Reshaping a minibinder against Drosophila Dscam

The target was a segment of the Drosophila melanogaster Down syndrome cell adhesion molecule (Dscam), isoform AK: GASGSVPPSIAPFSFGDDPVNTGENAGVQCMVQKGDVPITIKWTLNSRPIINGEEGITILKLSPKTSVLNIAAVEQDHRGVFKCIAENKAGSSFTTSELKVN

The starting design was a helical minibinder of 63 residues: MTDEEAEKEIQRIFVELDRLLDKDDLYRAYDIFLQMVRAGKTPAELLRRAREILRRARRRAGV

In silico complex, binder last:
């Protein structure tokens, strides 16, 4: 294989274009397609870092390259731009999706 | 077994699945798990499913 470090690249994800109603479920996954492990995967909502269990949000790392984010019951405070940030020694990348809430 | 222990074991299983499955099958496994998380499945339930997927993947690969 190629020597040298490969920075992360992330598959796009989307909560969808339509707003969700409060009380509904919303979930996405952040999948790193390229990049050398170890990779740190972090999430922000409206530029604020979030971790599993904060604000009714579940974040589960399924593998070194994949994190799942789920909100079992969406509330107004979940509205905004979710960003997944993946970083390794070679660099970082991110992708975003907006969660719209009625 | 604690939720954190189950989660770490799930991660170890997916590392092996990445080696055993082609990309389409791996994406399908991740989608199954996203849907299970959305359905409120516990880490223990997720781990049981991961172990089933791994057993099938190993049989298909002959290991």
């Amino acid at each position: 294989g190629a020597s040298g470090s490969v920075p992360p690249s992330i598959a796009p994800f989307s909560f969808g274009d339509d707003p969700v109603n409060t009380g509904e479920n919303a979930g996405v996954q952040c999948m790193v397609q390229k990049g050398d492990v170890p990779i740190t995967i972090k999430w922000t909502l409206n530029s604020r870092p979030i971790i599993n269990g904060e604000e009714g949000i579940t974040i589960l790392k399924l593998s070194p390259k994949t994190s799942v984010l789920n909100i079992a019951a969406v509330e107004q405070d979940h509205r905004g731009v979710f960003k997944c940030i993946a970083e390794n020694k070679a660099g970082s990348s991110f992708t975003t999706s907006e969660l719209k809430v009625n | 077994m604690t939720d954190e222990e189950a989660e770490k074991e799930i991660q170890r299983i997916f590392v092996e699945l990445d080696r055993l499955l082609d990309k389409d099958d791996l994406y399908r496994a991740y989608d199954i798990f996203l849907q299970m998380v959305r359905a409120g499945k516990t880490p223990a339930e997720l781990l049981r499913r991961a172990r089933e997927i791994l057993r099938r993947a190993r049989r298909r690969a002959g290991v």

The site lay mostly on the target's strands, taking in Ala26 to Gln29, Met31, Thr58, Leu60 to Ser63, Thr66 and Val68 to Asn70, along with the loop residues Asn25, Gln33 and Pro64. The binder's first helix ran along the target's Leu60 to Pro64, and its second reached across from the target's Gln33 to Asn25.

Structures and outcomes alike came from computer prediction, not from an assay. Each round made one substitution in the binder and compared it with the parent, the best design up to that point.

Round 1. Arginine in place of Gln11, in the first helix, was predicted to destabilize the complex. The glutamine had hydrogen-bonded to the backbone of the target's Lys61 and lain against Lys61, Leu62 and Ser63. The variant had no reliable pose, perhaps because a longer, charged side chain fitted this spot poorly.

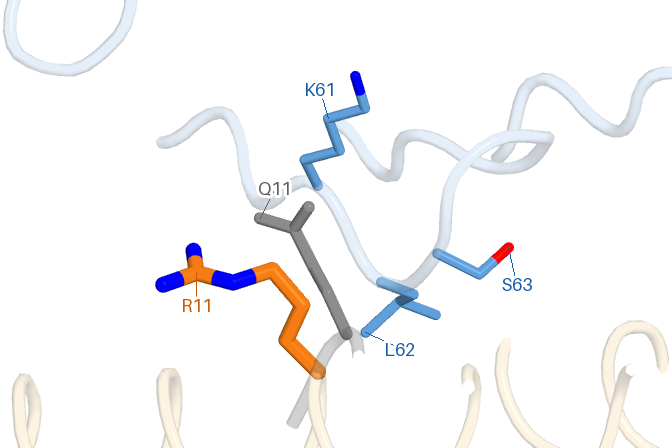
Arginine in place of Gln11, with the old side chain gray, the new one orange, and the target's Lys61, Leu62 and Ser63 blue. Dashes in these pictures mark polar contacts in a single prediction; a bond that most other predictions lack is treated as absent in the text.

Round 2. With glutamate in place of Val15, also in the first helix, the modelled interaction got weaker. Valine had rested on the target's Pro64, whereas the variant could not be placed with confidence. A proline ring offers a carboxylate nothing to pair with, which may explain the loss.

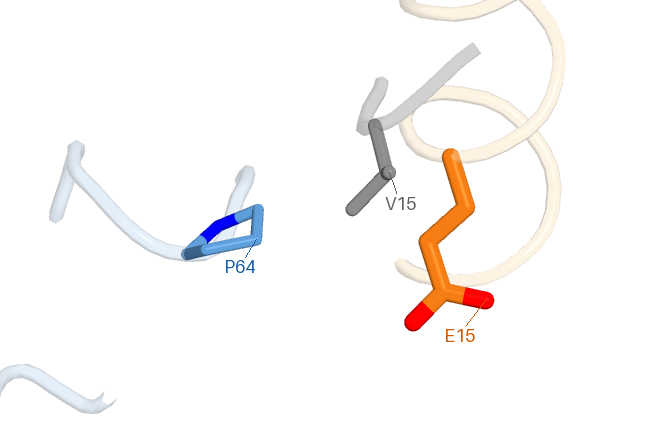
Glutamate in place of Val15, beside the target's Pro64.

Round 3. Phenylalanine in place of Tyr27, in the second helix, was expected to reduce affinity. Tyrosine had leaned on the target's Met31 and hydrogen-bonded to its Gln33. Removing just the hydroxyl left the binding mode uncertain, suggesting that this bond helped position the starting design.

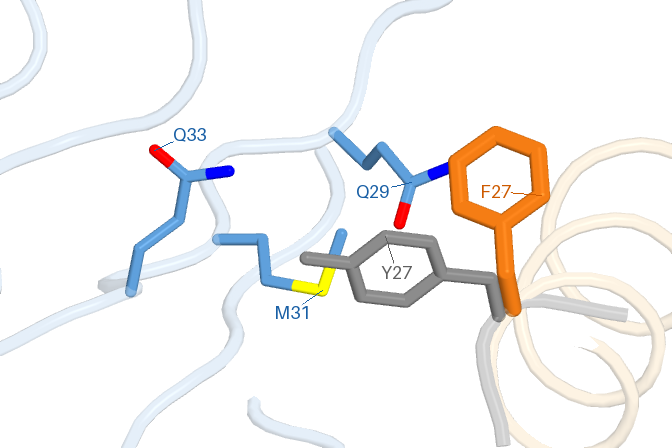
Phenylalanine in place of Tyr27, with the target's Gln29, Met31 and Gln33.

Round 4. Isoleucine in place of Val15 left predicted affinity about the same, and the parent stayed. Both side chains sat against the target's Pro64. Taken with the glutamate result, this suggested that nonpolar character mattered here, while an extra carbon added little.

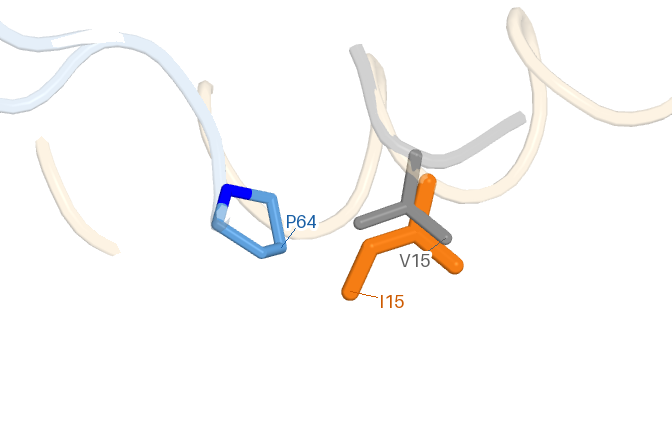
Isoleucine in place of Val15, next to the target's Pro64.

Round 5. The modelled interaction weakened with leucine in place of Glu7, early in the first helix. Glutamate had lain against the target's Leu60, so leucine might have seemed a natural partner, yet no dependable pose emerged. The contacts did not explain why.

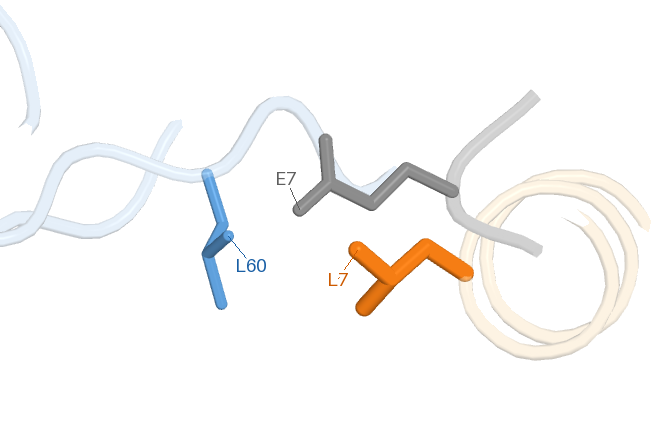
Leucine in place of Glu7, near the target's Leu60.

Round 6. Aspartate in place of Gln11 was predicted to destabilize the complex. Where glutamine had bonded to the backbone of the target's Lys61, the variant found no settled arrangement. Aspartate is shorter and cannot donate a hydrogen bond as an amide can. With both charges now faring badly, the neutral amide seemed the better match.

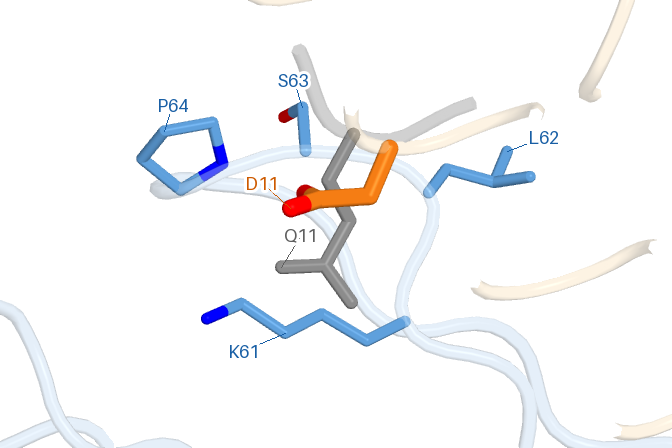
Aspartate in place of Gln11, with the target's Lys61 to Pro64.

Round 7. Asparagine in place of Asp31, in the second helix, was expected to lower affinity. Aspartate had only grazed the target's Gln29, but the variant's placement became unreliable. So faint a contact could not account for that, although the charge may have mattered within the binder.

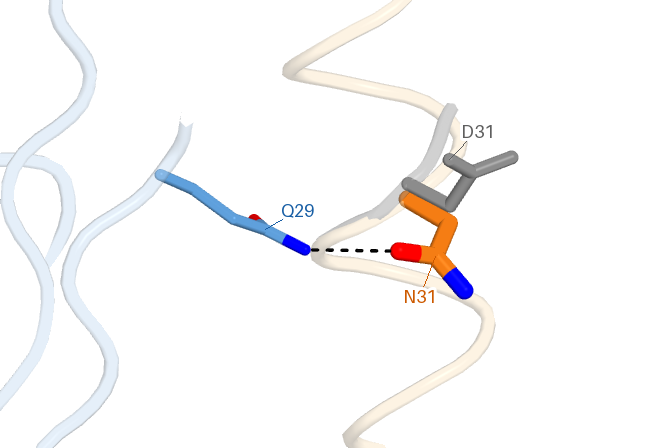
Asparagine in place of Asp31, near the target's Gln29.

Round 8. Methionine in place of Leu34, a turn further along, made the modelled interaction weaker. Leucine had sat on the target's Val28, and with methionine the docking was in doubt. A flexible, unbranched chain may have provided a less definite shape against the strand.

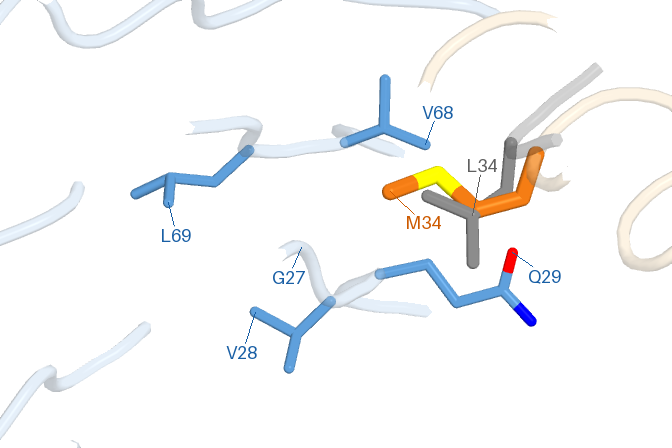
Methionine in place of Leu34, with the target's Gly27, Val28, Gln29, Val68 and Leu69.

Round 9. Tyrosine in place of Phe33, in the second helix, was predicted to make the complex less stable. The phenyl ring had pressed against the target's Leu62, while the tyrosine variant lacked a trustworthy pose. The added hydroxyl was plausibly too bulky or too polar for this hydrophobic contact.

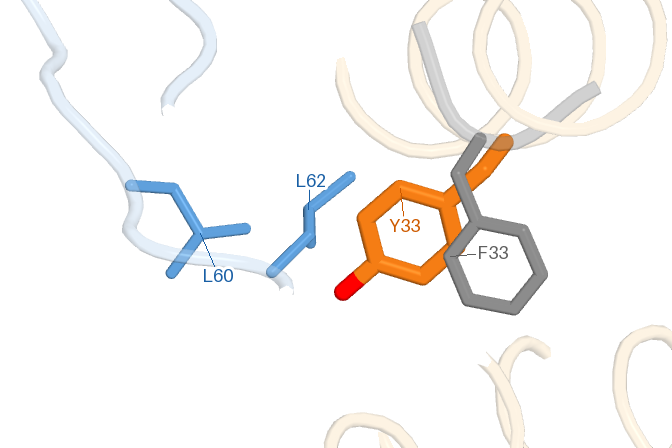
Tyrosine in place of Phe33, with the target's Leu60 and Leu62.

Round 10. Affinity was expected to fall with tyrosine in place of Leu46, in the third helix. Leucine had merely brushed the target's Leu60, yet the variant could not be docked convincingly. The larger, more polar side chain may have disturbed the binder's own packing.

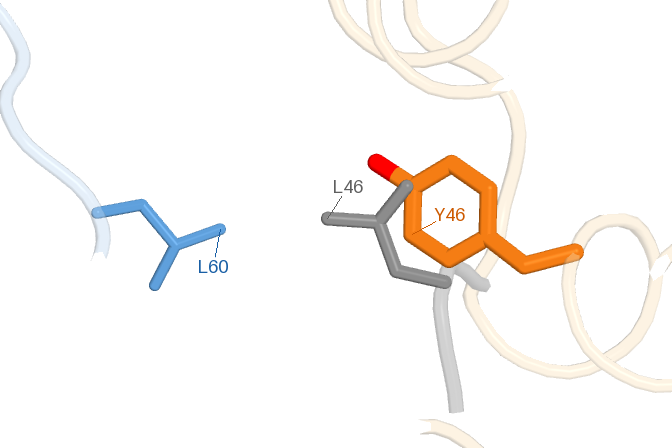
Tyrosine in place of Leu46, near the target's Leu60.

Round 11. Lysine in place of Leu46 also weakened the modelled interaction. Leucine's faint touch on the target's Leu60 again gave way to an uncertain pose. Lysine and tyrosine both end in polar groups, hinting that this position preferred a wholly nonpolar residue.

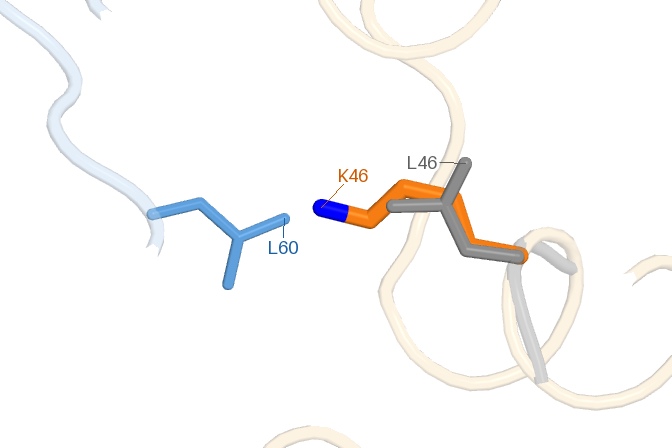
Lysine in place of Leu46, laid onto the parent's pose, near the target's Leu60.

Round 12. Alanine in place of Val37, in the second helix, was predicted to destabilize the complex. Valine had reached the target's Val68 and Asn70, and the alanine variant had no well-defined placement. A lone methyl group was probably too small to fill that space.

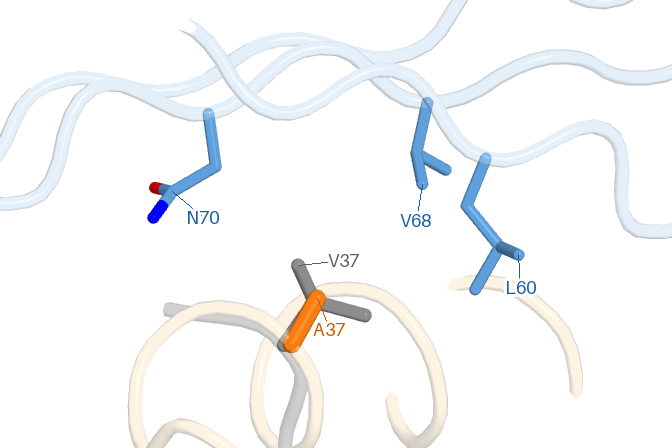
Alanine in place of Val37, with the target's Leu60, Val68 and Asn70.

Round 13. Phenylalanine in place of Leu34 was expected to enhance affinity greatly, and this design became the parent. Leucine had met only the target's Val28, but the ring spread over Gly27, Val28, Gln29 and Val68. Glycine leaves a strand's backbone exposed, and a broad, rigid ring could plausibly cover that surface better than leucine or methionine. The gain came despite lost packing elsewhere: the binder's Phe14, Val37 and Arg38 no longer rested on the target's Leu62, Asn70 and Gly27, respectively.

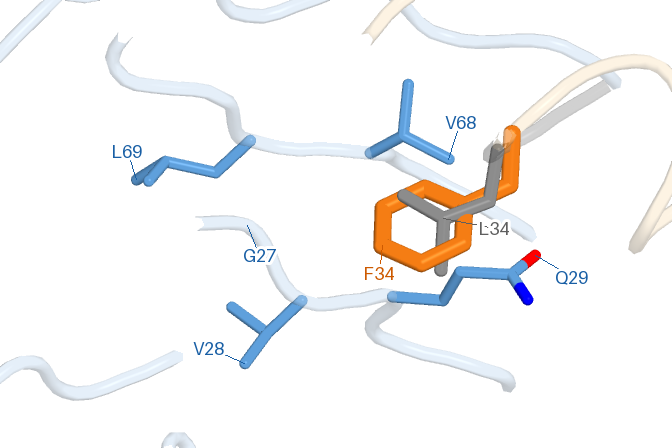
Phenylalanine in place of Leu34, with the target's Gly27, Val28, Gln29, Val68 and Leu69.

Round 14. With leucine in place of Phe33, the modelled interaction got stronger, and the new parent carried both Leu33 and Phe34. Leucine kept the ring's contact with the target's Leu62, and the binder's Ile10 now met Leu62 too, as it had in the starting design. A smaller nonpolar residue may have let the helices settle more snugly, consistent with tyrosine's poor showing on the earlier parent.

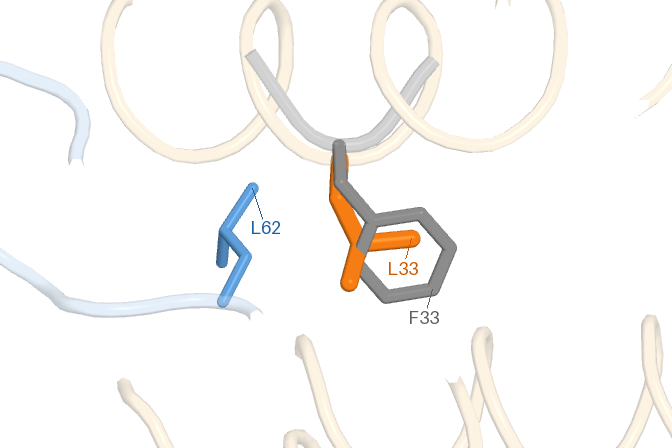
Leucine in place of Phe33, beside the target's Leu62.

Round 15. Lysine in place of Arg38, in the second helix, made little difference to predicted stability and was not kept. Like arginine, it hydrogen-bonded to the target's Asn25 through both backbone and side chain, and lay against Asn25 and Asn70. Either long, basic residue apparently served.

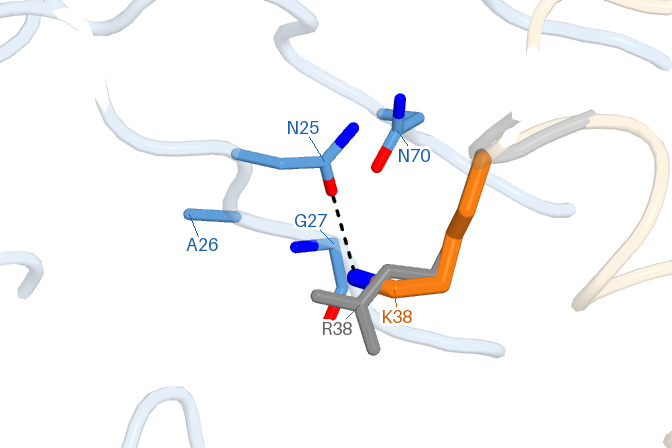
Lysine in place of Arg38, with the target's Asn25, Ala26, Gly27 and Asn70.

Round 16. Glutamate in place of Leu46 was expected to reduce affinity. In this parent, leucine skimmed the target's Leu60 and Leu62, whereas glutamate skimmed only Leu60. That small difference explained little, but as with tyrosine and lysine, polarity seemed unwelcome here.

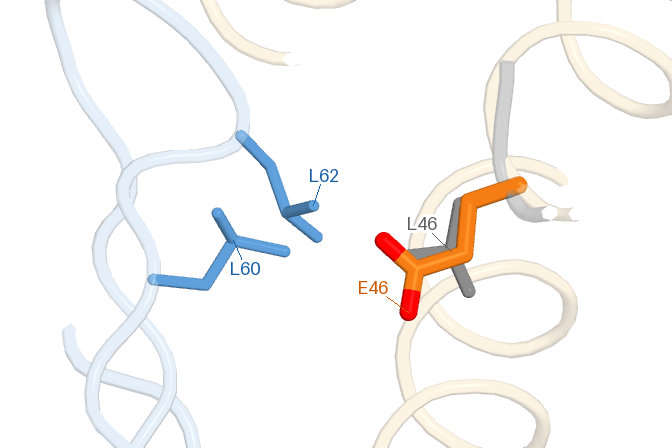
Glutamate in place of Leu46, with the target's Leu60 and Leu62.

Round 17. The modelled interaction was essentially unchanged by leucine in place of Tyr30, in the second helix, so tyrosine stayed. Tyrosine had covered the target's Met31, Leu62, Ser63 and Thr66 and hydrogen-bonded to Ser63, while leucine retained only Leu62 and Thr66. New hydrogen bonds may have compensated: the binder's Glu7 and Gln11 bonded to the backbone of the target's Lys61, and the binder's Asp31 to the target's Gln29.

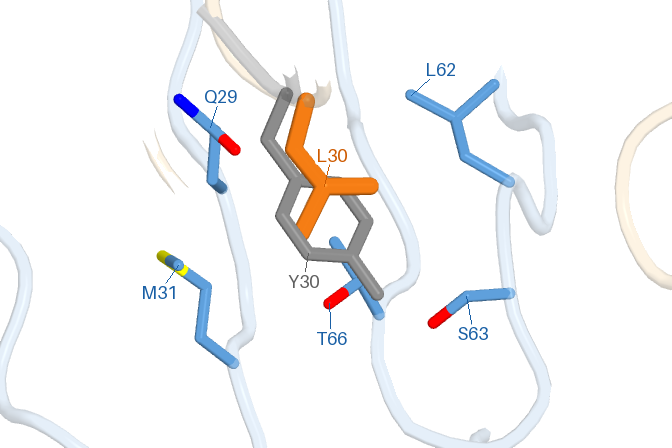
Leucine in place of Tyr30, with the target's Gln29, Met31, Leu62, Ser63 and Thr66.

Round 18. Histidine in place of Gln11 was predicted to destabilize the complex. It lay against the target's Lys61, Leu62 and Ser63 as glutamine did, and even made a hydrogen bond to the Lys61 backbone that this parent lacked. The contacts therefore did not explain the decline, and an added bond was no guarantee of a predicted gain.

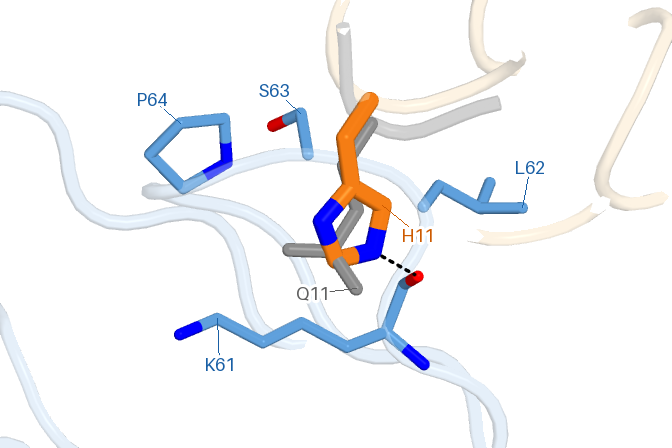
Histidine in place of Gln11, with the target's Lys61 to Pro64.

The best design overall came from round 14, with leucine in place of Phe33 and phenylalanine in place of Leu34: MTDEEAEKEIQRIFVELDRLLDKDDLYRAYDILFQMVRAGKTPAELLRRAREILRRARRRAGV

Its interface was confidently predicted, and its modelled interaction was far stronger than that of the starting design.

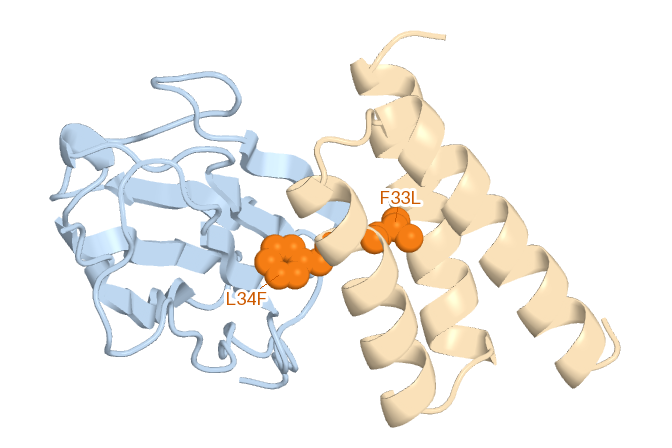
The final complex, with the target pale blue, the binder pale orange, and the substituted side chains Leu33 and Phe34 as orange spheres.

What, then, did this target want from a binder? Above all, the predictions favored a well-fitted hydrophobic centre on the second helix: an aromatic ring at position 34 over the target's Gly27 to Gln29 and Val68, leucine at 33 against the target's Leu62, and valine rather than alanine at 37 against its Val68. Nearby, tyrosine or leucine served at binder position 30, and arginine or lysine at 38 beside the target's Asn25. On the first helix, they favored glutamine at 11 along the target's Lys61 to Ser63, and valine or isoleucine at 15 on its Pro64.

The predictions argued against charge at binder positions 11 and 15, histidine at 11, tyrosine at 33, methionine at 34, and polar or charged replacements for Leu46. They also favored keeping the binder's Glu7, Tyr27 and Asp31, although each was tested only once, and only in the starting design.